# Fitting an antibody to a Bacteroidota sorting-domain protein

The target is a secretion system C-terminal sorting domain-containing protein from Bacteroidota, possibly just one domain of it. The binder is an antibody Fv with a heavy chain (HC) and a light chain (LC), each numbered sequentially. Every structure and binding outcome here is computed, not measured.

Target sequence: MDKHLTVYPISTGDQLNVFATEELSCIRVMDMGGNVLTTTDNLHGKHDTMDIGSLPSATYIVEVTFQDKRTCRSVFVKM

Starting design: VH: DVQLQESGPSLVKPSQTLSLTCSVTGDSRTSKGLSWIRKFPGNRLEYMGFVDQTGITLYNPSLKSRISITRDTSKNQYYLDLNSVTTEDTATYYCANAHQSYWGQGTLVTVSA VL: DIVLTQSPATLSVTPGNSVSLSCRASQSINRALHWYQQKSHESPRLLIKYSKTLVSGIPSRFSGSGSGTDFTLSINSVETEDFGMYFCQQVAFLPFTFGGGTKLEIK

The two are predicted to dock like this:
Amino acid sequence: MDKHLTVYPISTGDQLNVFATEELSCIRVMDMGGNVLTTTDNLHGKHDTMDIGSLPSATYIVEVTFQDKRTCRSVFVKM
Amino acid sequence: DVQLQESGPSLVKPSQTLSLTCSVTGDSRTSKGLSWIRKFPGNRLEYMGFVDQTGITLYNPSLKSRISITRDTSKNQYYLDLNSVTTEDTATYYCANAHQSYWGQGTLVTVSA
Amino acid sequence: DIVLTQSPATLSVTPGNSVSLSCRASQSINRALHWYQQKSHESPRLLIKYSKTLVSGIPSRFSGSGSGTDFTLSINSVETEDFGMYFCQQVAFLPFTFGGGTKLEIK
């Protein structure tokens, strides 16, 4: 079975829960203008939580870097 | 104060690669990114993807196997390559900034034998 | 993919009257909806972002409302330059789909 790299962002209030199909190394949150807003690195496991309370309501991009250095991107809405 | 202009061939044969350039002028020379959007006959709009100022891309999943969006920061130009086109890729192609507040004029590309 | 259904397909109005255009999403997109105007032979012009936020330089007779699945673009006292196509776009889930459009035409 081929393993697809996939990330599942779940935004609830001031938190972003990031679930991934492989072990995480780094998570970046970016705005649609290309600015990196928050980075969390030195991660382990397939899930992590980020504080997004300071972000205005908008659509954002989440980029995940896995332990093997591959990346995956998805979008989420902060409301 | 940003101006965007699409350029490239207006006619492409099936199975070839469609290649377009977006030239950016004005005060936002290293803007935060650029999106490509196309409009099919019949007024259907489709978001294709974008590239940010660092070269990071985000593509429409339906196009992911065929699309490449790149940039040349020294020329302030962005490029769209769409491989293996069919007549269903006939559309007007637009570039727009990442927030889609500035759009180019659009260029009609016809895919025909 | 999220389907955006715009209604009506065509709306005929006499200048000076007010209108409302509908966009309905197939699932909740919160407020992540943009409205565009496109006149003949022109590119799209962003009017409203995130359901309610008027873009700088757009006349205040334009306004937006809605959240979840039902969204409305309102034009108070339509002017002759307002005739053309109007599209909604959702920006909550990739791909960022568009509605089919509403044509606003002179009655």
């Amino acid at each position: 079975m081929d393993k697809h790299l996939t990330v599942y962002p779940i935004s609830t209030g001031d938190q972003l829960n990031v679930f991934a199909t492989e072990e995480l190394s780094c998570i970046r949150v970016m705005d649609m203008g290309g600015n990196v807003l928050t980075t969390t690195d030195n991660l382990h496991g397939k899930h992590d939580t980020m504080d997004i309370g300071s972000l205005p309501s908008a659509t954002y991009i989440v980029e995940v870097t896995f332990q093997d250095k591959r990346t995956c991107r998805s979008v989420f809405v902060k409301m | 104060d940003v101006q965007l202009q699409e350029s490239g061939p207006s006619l492409v044969k099936p199975s070839q690669t469609l290649s377009l350039t977006c030239s950016v002028t004005g005060d936002s020379r290293t803007s935060k990114g650029l999106s490509w959007i196309r409009k099919f006959p019949g007024n259907r709009l489709e978001y294709m993807g974008f590239v940010d100022q660092t070269g990071i891309t985000l593509y429409n999943p339906s196009l992911k196997s065929r699309i490449s969006i790149t940039r040349d920061t020294s020329k302030n130009q962005y490029y769209l390559d769409l491989n293996s086109v069919t007549t269903e890729d006939t559309a007007t192609y637009y570039c727009a900034n990442a927030h889609q507040s500035y759009w180019g004029q659009g260029t009609l590309v016809t895919v025909s034998a | 993919d999220i389907v955006l259904t715009q209604s009506p397909a065509t709306l005929s109005v006499t200048p000076g009257n007010s209108v409302s255009l509908s966009c309905r999403a197939s699932q909740s997109i919160n407020r992540a909806l943009h409205w565009y105007q496109q006149k003949s032979h022109e590119s799209p012009r962003l009017l409203i972002k995130y359901s309610k936020t008027l873009v700088s330089g757009i006349p205040s007779r334009f306004s937006g409302s809605g959240s979840g699945t039902d969204f409305t673009l309102s034009i108070n006292s339509v002017e002759t330059e307002d005739f053309g196509m109007y599209f909604c776009q959702q920006v909550a889930f990739l791909p960022f789909t568009f509605g089919g459009g509403t044509k606003l035409e002179i009655k």

Binder residues carry HC or LC; all others are the target's. Initially, HC F50, HC A98 and HC H99 gather around the target's loop residue M32, with HC K32 and HC D52 against neighboring G33 and G34. HC I56 and HC L58 cover strand residues M30, I61 and R73. LC Y50 and LC V91 hydrogen-bond to T59, while LC F96, LC A32 and LC R31 meet V75, V77 and M79, respectively.

## Step 1: HC F50R + LC Y50W

Does HC F50R + LC Y50W retain, exceed or fall short of the starting design's binding? It is predicted to fall far short, with no reliable placement on the target.

HC F50 lies against M32 and I61, a greasy setting that may not suit arginine's charge. LC Y50 touches A58 and hydrogen-bonds to the T59 backbone; tryptophan brings more bulk there. Either swap could be responsible.

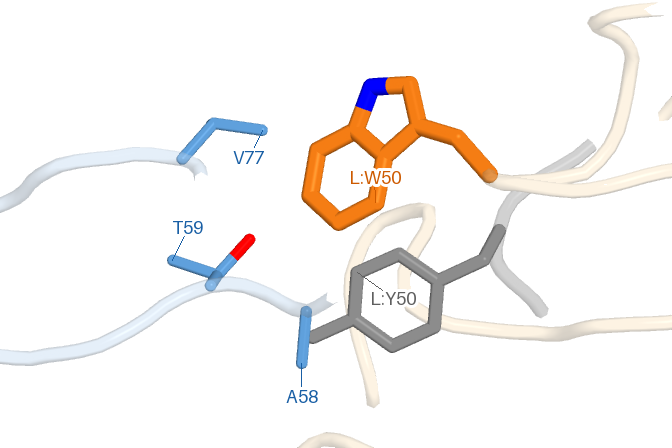
LC Y50W beside target A58, T59 and V77, with the old side chain gray, the new one orange and target residues blue. Dashes in these pictures mark polar contacts in a single prediction; a bond that most other predictions lack is treated as absent in the text.

## Step 2: HC I56L + LC Y50S

Would HC I56L + LC Y50S be expected to raise or lower binding? Lower it sharply, most likely; the model cannot settle on a complex.

Leucine preserves the hydrophobic character that HC I56 offers M30 and R73. Serine removes the LC Y50 ring from A58, the more drastic change and so the likelier culprit.

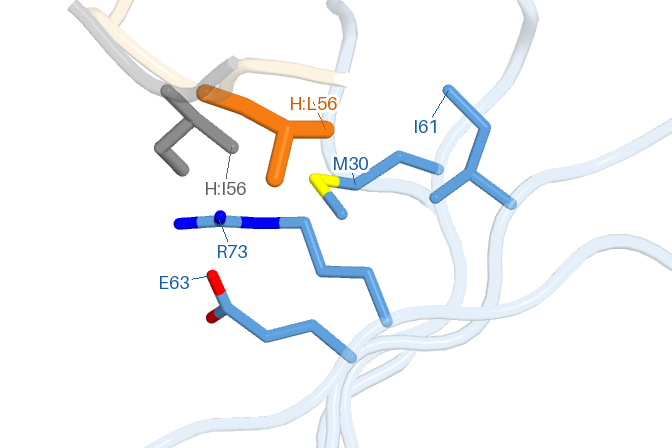
HC I56L, overlaid on the earlier design's pose, with target M30, I61, E63 and R73.

## Step 3: HC D52N + LC N30Y

Is the effect of HC D52N + LC N30Y on predicted affinity positive, negative or null? Positive.

LC N30 only grazes M79, whereas tyrosine lies against both V77 and M79, plausibly covering exposed hydrophobic surface. HC N52 keeps aspartate's contact with G34 while shedding its charge. The credit cannot be divided, and both swaps enter the running best.

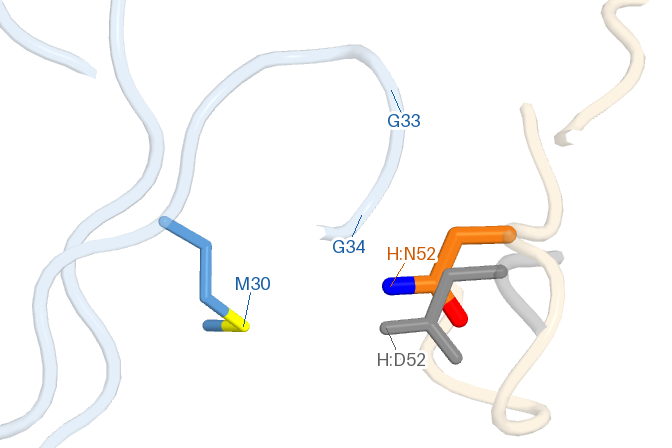
HC D52N near target M30, G33 and G34.

## Step 4: HC A98V + LC A92L

Does HC A98V + LC A92L tend to improve or spoil binding? In the prediction it spoils it badly, leaving no dependable binding position.

In the running best, HC A98 skims M32, and LC A92 skims T59, V75 and V77. Light contact can mean either a gap to fill or little room to spare. One of the larger side chains may not fit.

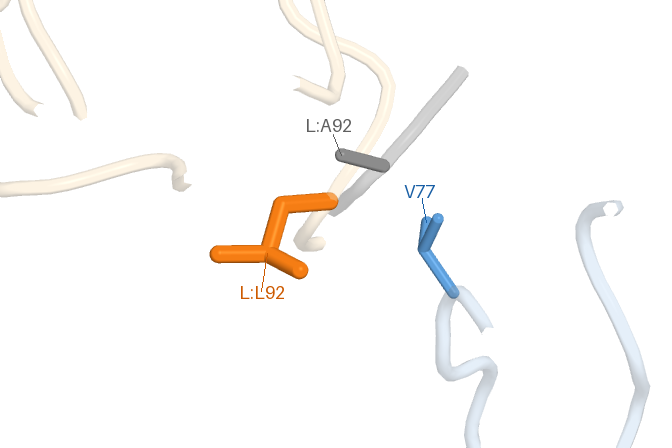
LC A92L beside target V77.

## Step 5: HC K32W + HC I56Y

How would HC K32W + HC I56Y change the interaction? It is expected to weaken it.

HC Y56 hydrogen-bonds to R28 and reaches E63 while keeping R73, but gives up isoleucine's contact with M30. HC K32 brushes G33 and N35; tryptophan, for all its size, brushes only G33. The new polar bond apparently cannot offset the pair's costs.

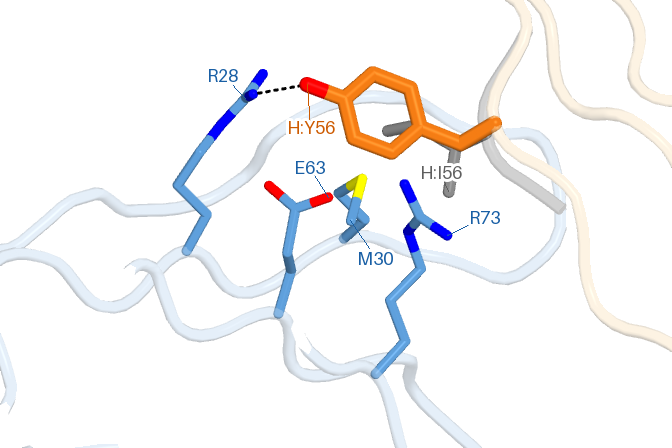
HC I56Y among target R28, M30, E63 and R73.

## Step 6: HC K32R + HC I56L

Relative to the running best, is HC K32R + HC I56L a tighter or looser binder? Neither; predicted affinity is about the same.

HC R32 rests on G33 and hydrogen-bonds to N35, and HC L56 adds I61 and E63 to M30 and R73. HC Q53 and HC T54 engage the G33–G34 loop, but the HC T57 backbone loses its hydrogen bond to R73. Gains and losses may cancel, and neither swap is kept.

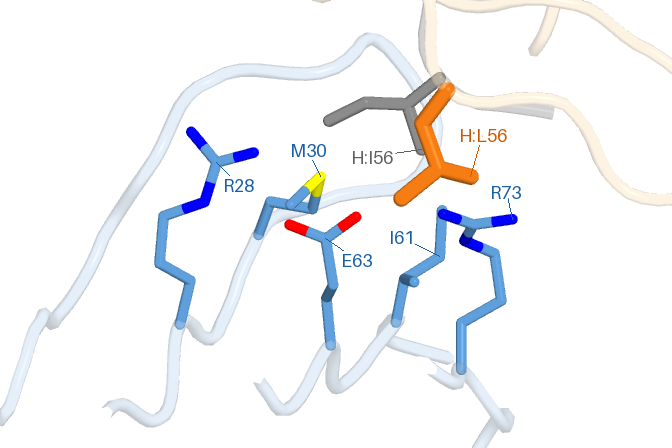
HC I56L with target R28, M30, I61, E63 and R73.

## Step 7: LC Y50G + LC F96L

Does LC Y50G + LC F96L retain, exceed or fall short of the running best's binding? It falls far short in the model, which finds no convincing arrangement.

Glycine strips away the side chain that meets A58 and T59, and leucine replaces the ring against V75. Losing both aromatic surfaces may leave the light chain too little to grip with.

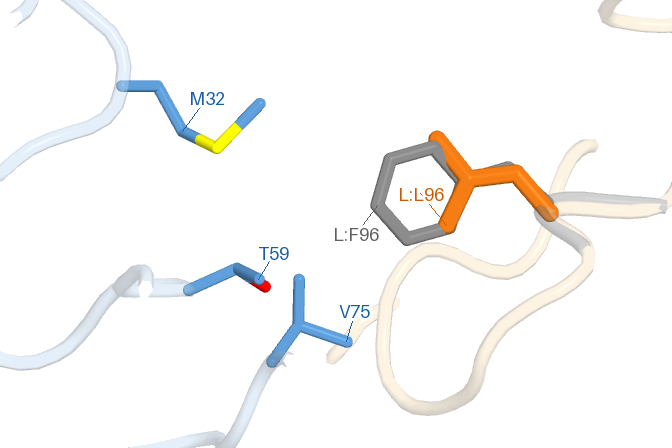
LC F96L, overlaid on the earlier design's pose, with target M32, T59 and V75.

## Step 8: HC I56F + LC V91S

Would HC I56F + LC V91S be expected to raise or lower binding? Lower it, most likely.

HC F56 keeps M30 and R73 and adds I61. LC S91 preserves the backbone hydrogen bond to T59 and adds a side-chain bond to it. These gains do not explain the decline, although a ring may fit poorly, or valine's hydrophobic bulk may be missed.

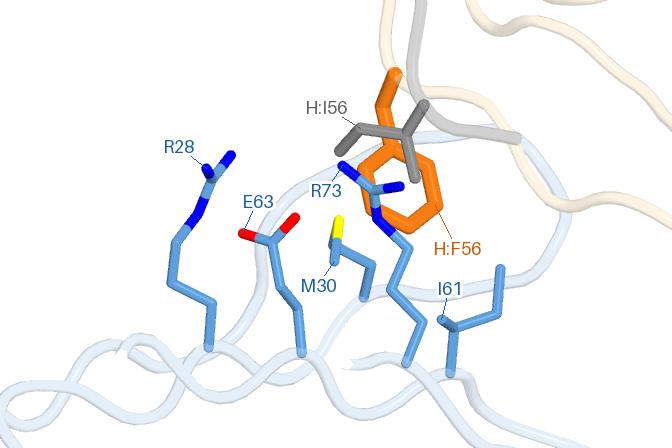
HC I56F with target R28, M30, I61, E63 and R73.

## Step 9: HC K32R + LC A92L

Is the effect of HC K32R + LC A92L on predicted affinity positive, negative or null? Strongly negative, and no trustworthy complex emerges.

Arginine is accommodated beside G33 and N35 in step 6. Suspicion therefore falls on LC L92, shared with step 4, which may crowd the space near V75 and V77.

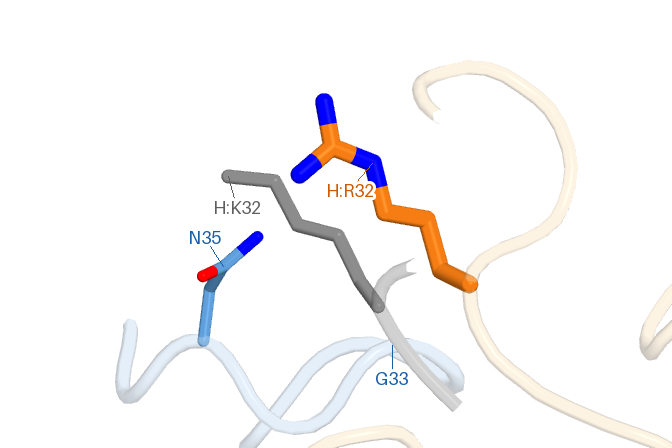
HC K32R beside target G33 and N35.

## Step 10: LC R31S + LC Y50R

Does LC R31S + LC Y50R tend to improve or spoil modeled binding? It tends to spoil it.

Shortening LC R31 to serine removes its faint contacts with S57 and M79. LC R50 still reaches A58, but touches S57 and hydrogen-bonds to its backbone instead of that of T59. A flexible, charged chain may cover this spot less well than a ring.

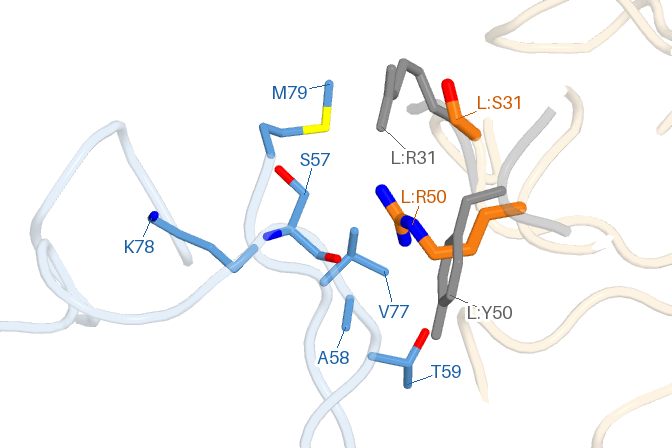
LC Y50R and LC R31S with target S57, A58, T59, V77, K78 and M79.

## Step 11: LC V91I + LC F96Y

How would LC V91I + LC F96Y change the interaction? It is predicted to weaken it greatly, leaving the antibody's placement uncertain.

LC V91 bonds to T59 through its backbone, so an extra carbon offers that bond nothing. Tyrosine adds a hydroxyl to the LC F96 ring, which sits against nonpolar V75. Both additions are small, suggesting a snug region.

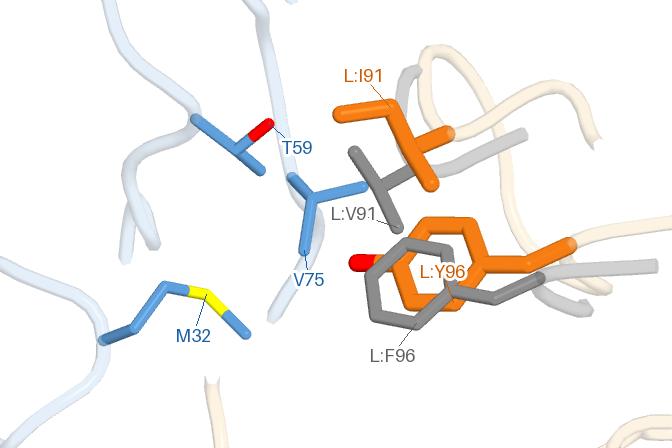
LC F96Y and LC V91I with target M32, T59 and V75.

## Step 12: HC I56V + HC A98V

Relative to the running best, is HC I56V + HC A98V a tighter or looser binder? Tighter, by prediction, and both swaps are carried forward.

HC V98 sits firmly against M32, which alanine only skims, plausibly filling a small gap. HC V56 keeps R73 but releases M30. Nearby, HC N52 trades its G34 contact for a hydrogen bond to the M32 backbone, HC Q53 bonds backbone to backbone with G33, and HC T54 meets G34. Valine's success at HC 98 points further toward LC A92L as the trouble in step 4.

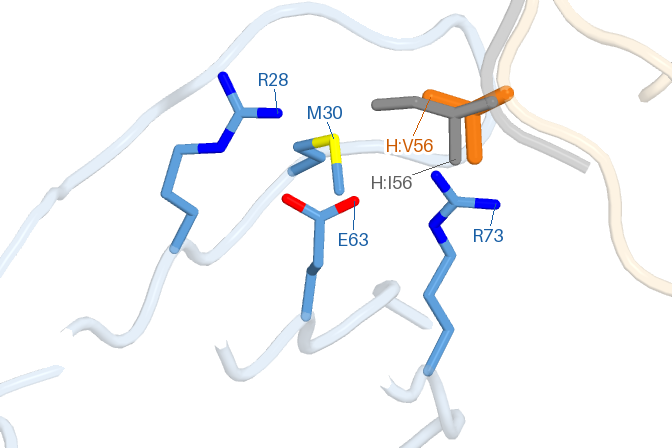
HC I56V with target R28, M30, E63 and R73.

## Step 13: HC F50L + LC Y50F

Does HC F50L + LC Y50F retain, exceed or fall short of the running best's binding? It is predicted to exceed it, and both swaps stay.

HC L50 loses I61 and only brushes M32. LC F50 keeps A58 but has no hydroxyl for the T59 backbone. These losses cannot explain the gain. The heavy chain may simply seat better: HC V56 reaches M30, and HC N52 and HC Q53 settle against G34, though HC N52 gives up its bond to M32.

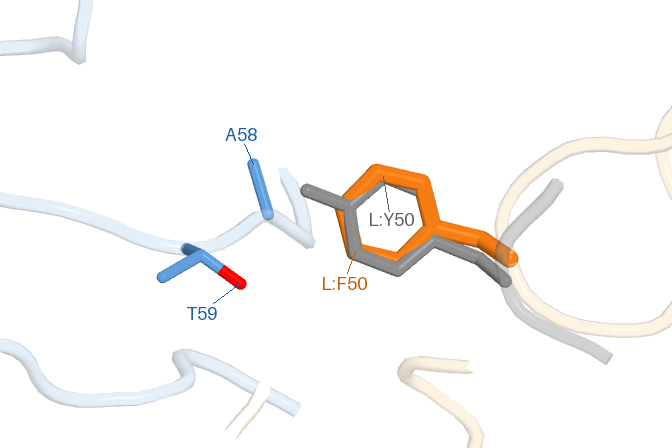
LC Y50F beside target A58 and T59.

## Step 14: HC T54V + LC A92L

Would HC T54V + LC A92L be expected to raise or lower binding? Lower it steeply, most likely.

HC V54 touches G34 just as threonine does. LC L92 presses against V77, which alanine only grazes, while LC Y30 loses both V77 and M79. The HC T57 bond to R73 also disappears. Leucine seems to displace a more useful neighbor.

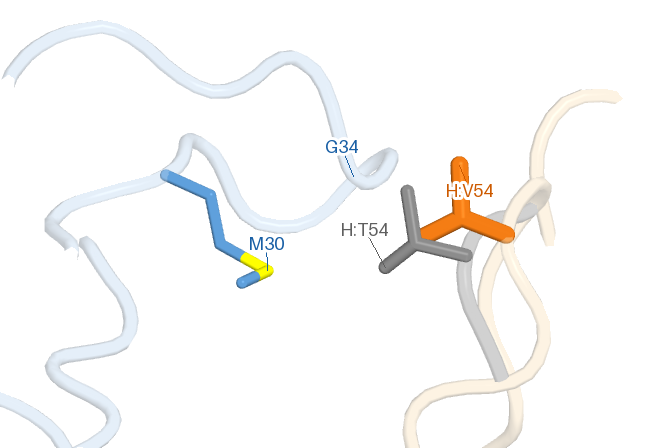
HC T54V near target M30 and G34.

## Step 15: HC V56F + LC F50Y

Is the effect of HC V56F + LC F50Y on predicted affinity positive, negative or null? Strongly negative.

HC F56 adds E63 to valine's M30 and R73, and LC Y50 regains its hydrogen bond to the T59 backbone. The contacts leave the drop unexplained, but it echoes steps 5 and 8, which also put a ring at HC 56.

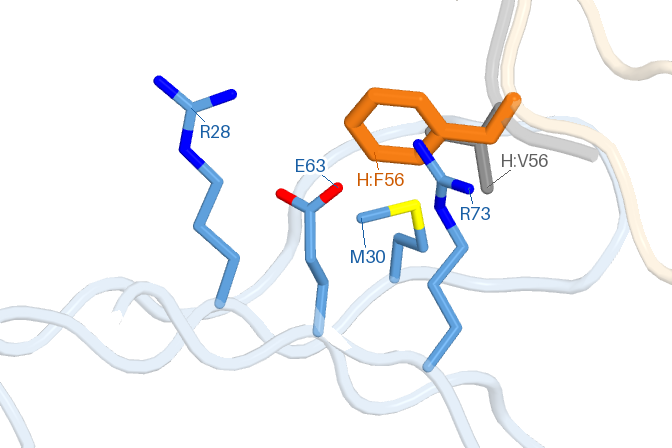
HC V56F with target R28, M30, E63 and R73.

## Step 16: LC F50Y + LC A92L

Does LC F50Y + LC A92L tend to improve or spoil modeled binding? It spoils it severely.

LC Y50 keeps A58 and hydrogen-bonds to both the backbone and side chain of T59. LC L92 and LC A32 close on V77, but LC Y30 loses it, and the HC T57 bond to R73 breaks. The resemblance to step 14 again implicates leucine.

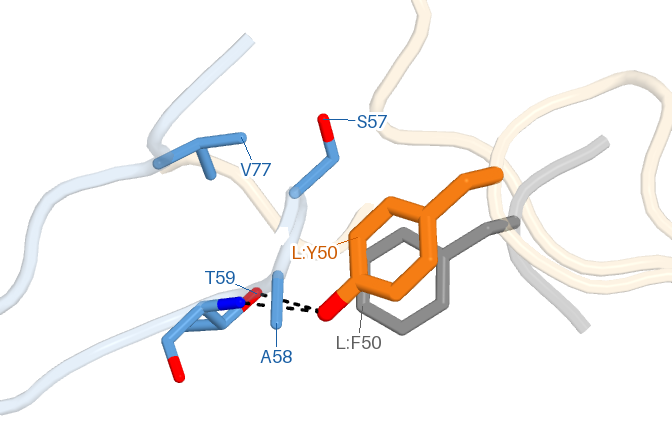
LC F50Y with target S57, A58, T59 and V77.

## The resulting design

The overall best comes from step 13. It carries HC F50L + HC D52N + HC I56V + HC A98V + LC N30Y + LC Y50F and is predicted to bind far better than the start, with a confidently modeled interface.

Final design: VH: DVQLQESGPSLVKPSQTLSLTCSVTGDSRTSKGLSWIRKFPGNRLEYMGLVNQTGVTLYNPSLKSRISITRDTSKNQYYLDLNSVTTEDTATYYCANVHQSYWGQGTLVTVSA VL: DIVLTQSPATLSVTPGNSVSLSCRASQSIYRALHWYQQKSHESPRLLIKFSKTLVSGIPSRFSGSGSGTDFTLSINSVETEDFGMYFCQQVAFLPFTFGGGTKLEIK

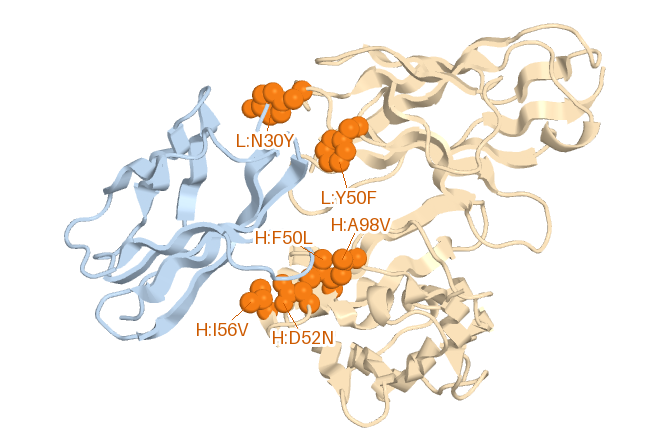
The whole final complex, with the target pale blue, the binder pale orange and side chains that differ from the start as orange spheres.

## What this target wants

The predictions favor close hydrophobic cover of the target's strands and M32, with polar contacts along the G33–N35 loop. Because swaps come in pairs, single-position preferences remain inferences.

On the heavy chain, they favor compact aliphatic side chains: HC V98 against M32, HC L50 nearby, HC V56 against M30 and R73, and HC L58 against I61 and R73. Neutral polar HC N52, HC Q53 and HC T54 line the loop, with HC Q53 hydrogen-bonding to G33 and N35. The HC T57 backbone holds R73.

On the light chain, they favor rings: LC Y30 over V77 and M79, LC F50 on A58, and LC F96 against M32 and V75. LC V91 supplies a backbone bond to T59, and LC A92 stays small.

The predictions disfavor leucine at LC 92, aromatics at HC 56, and tiny or charged residues at LC 50. Extra hydrogen bonds repeatedly accompany weaker predicted binding, so judge a new contact together with whatever it displaces.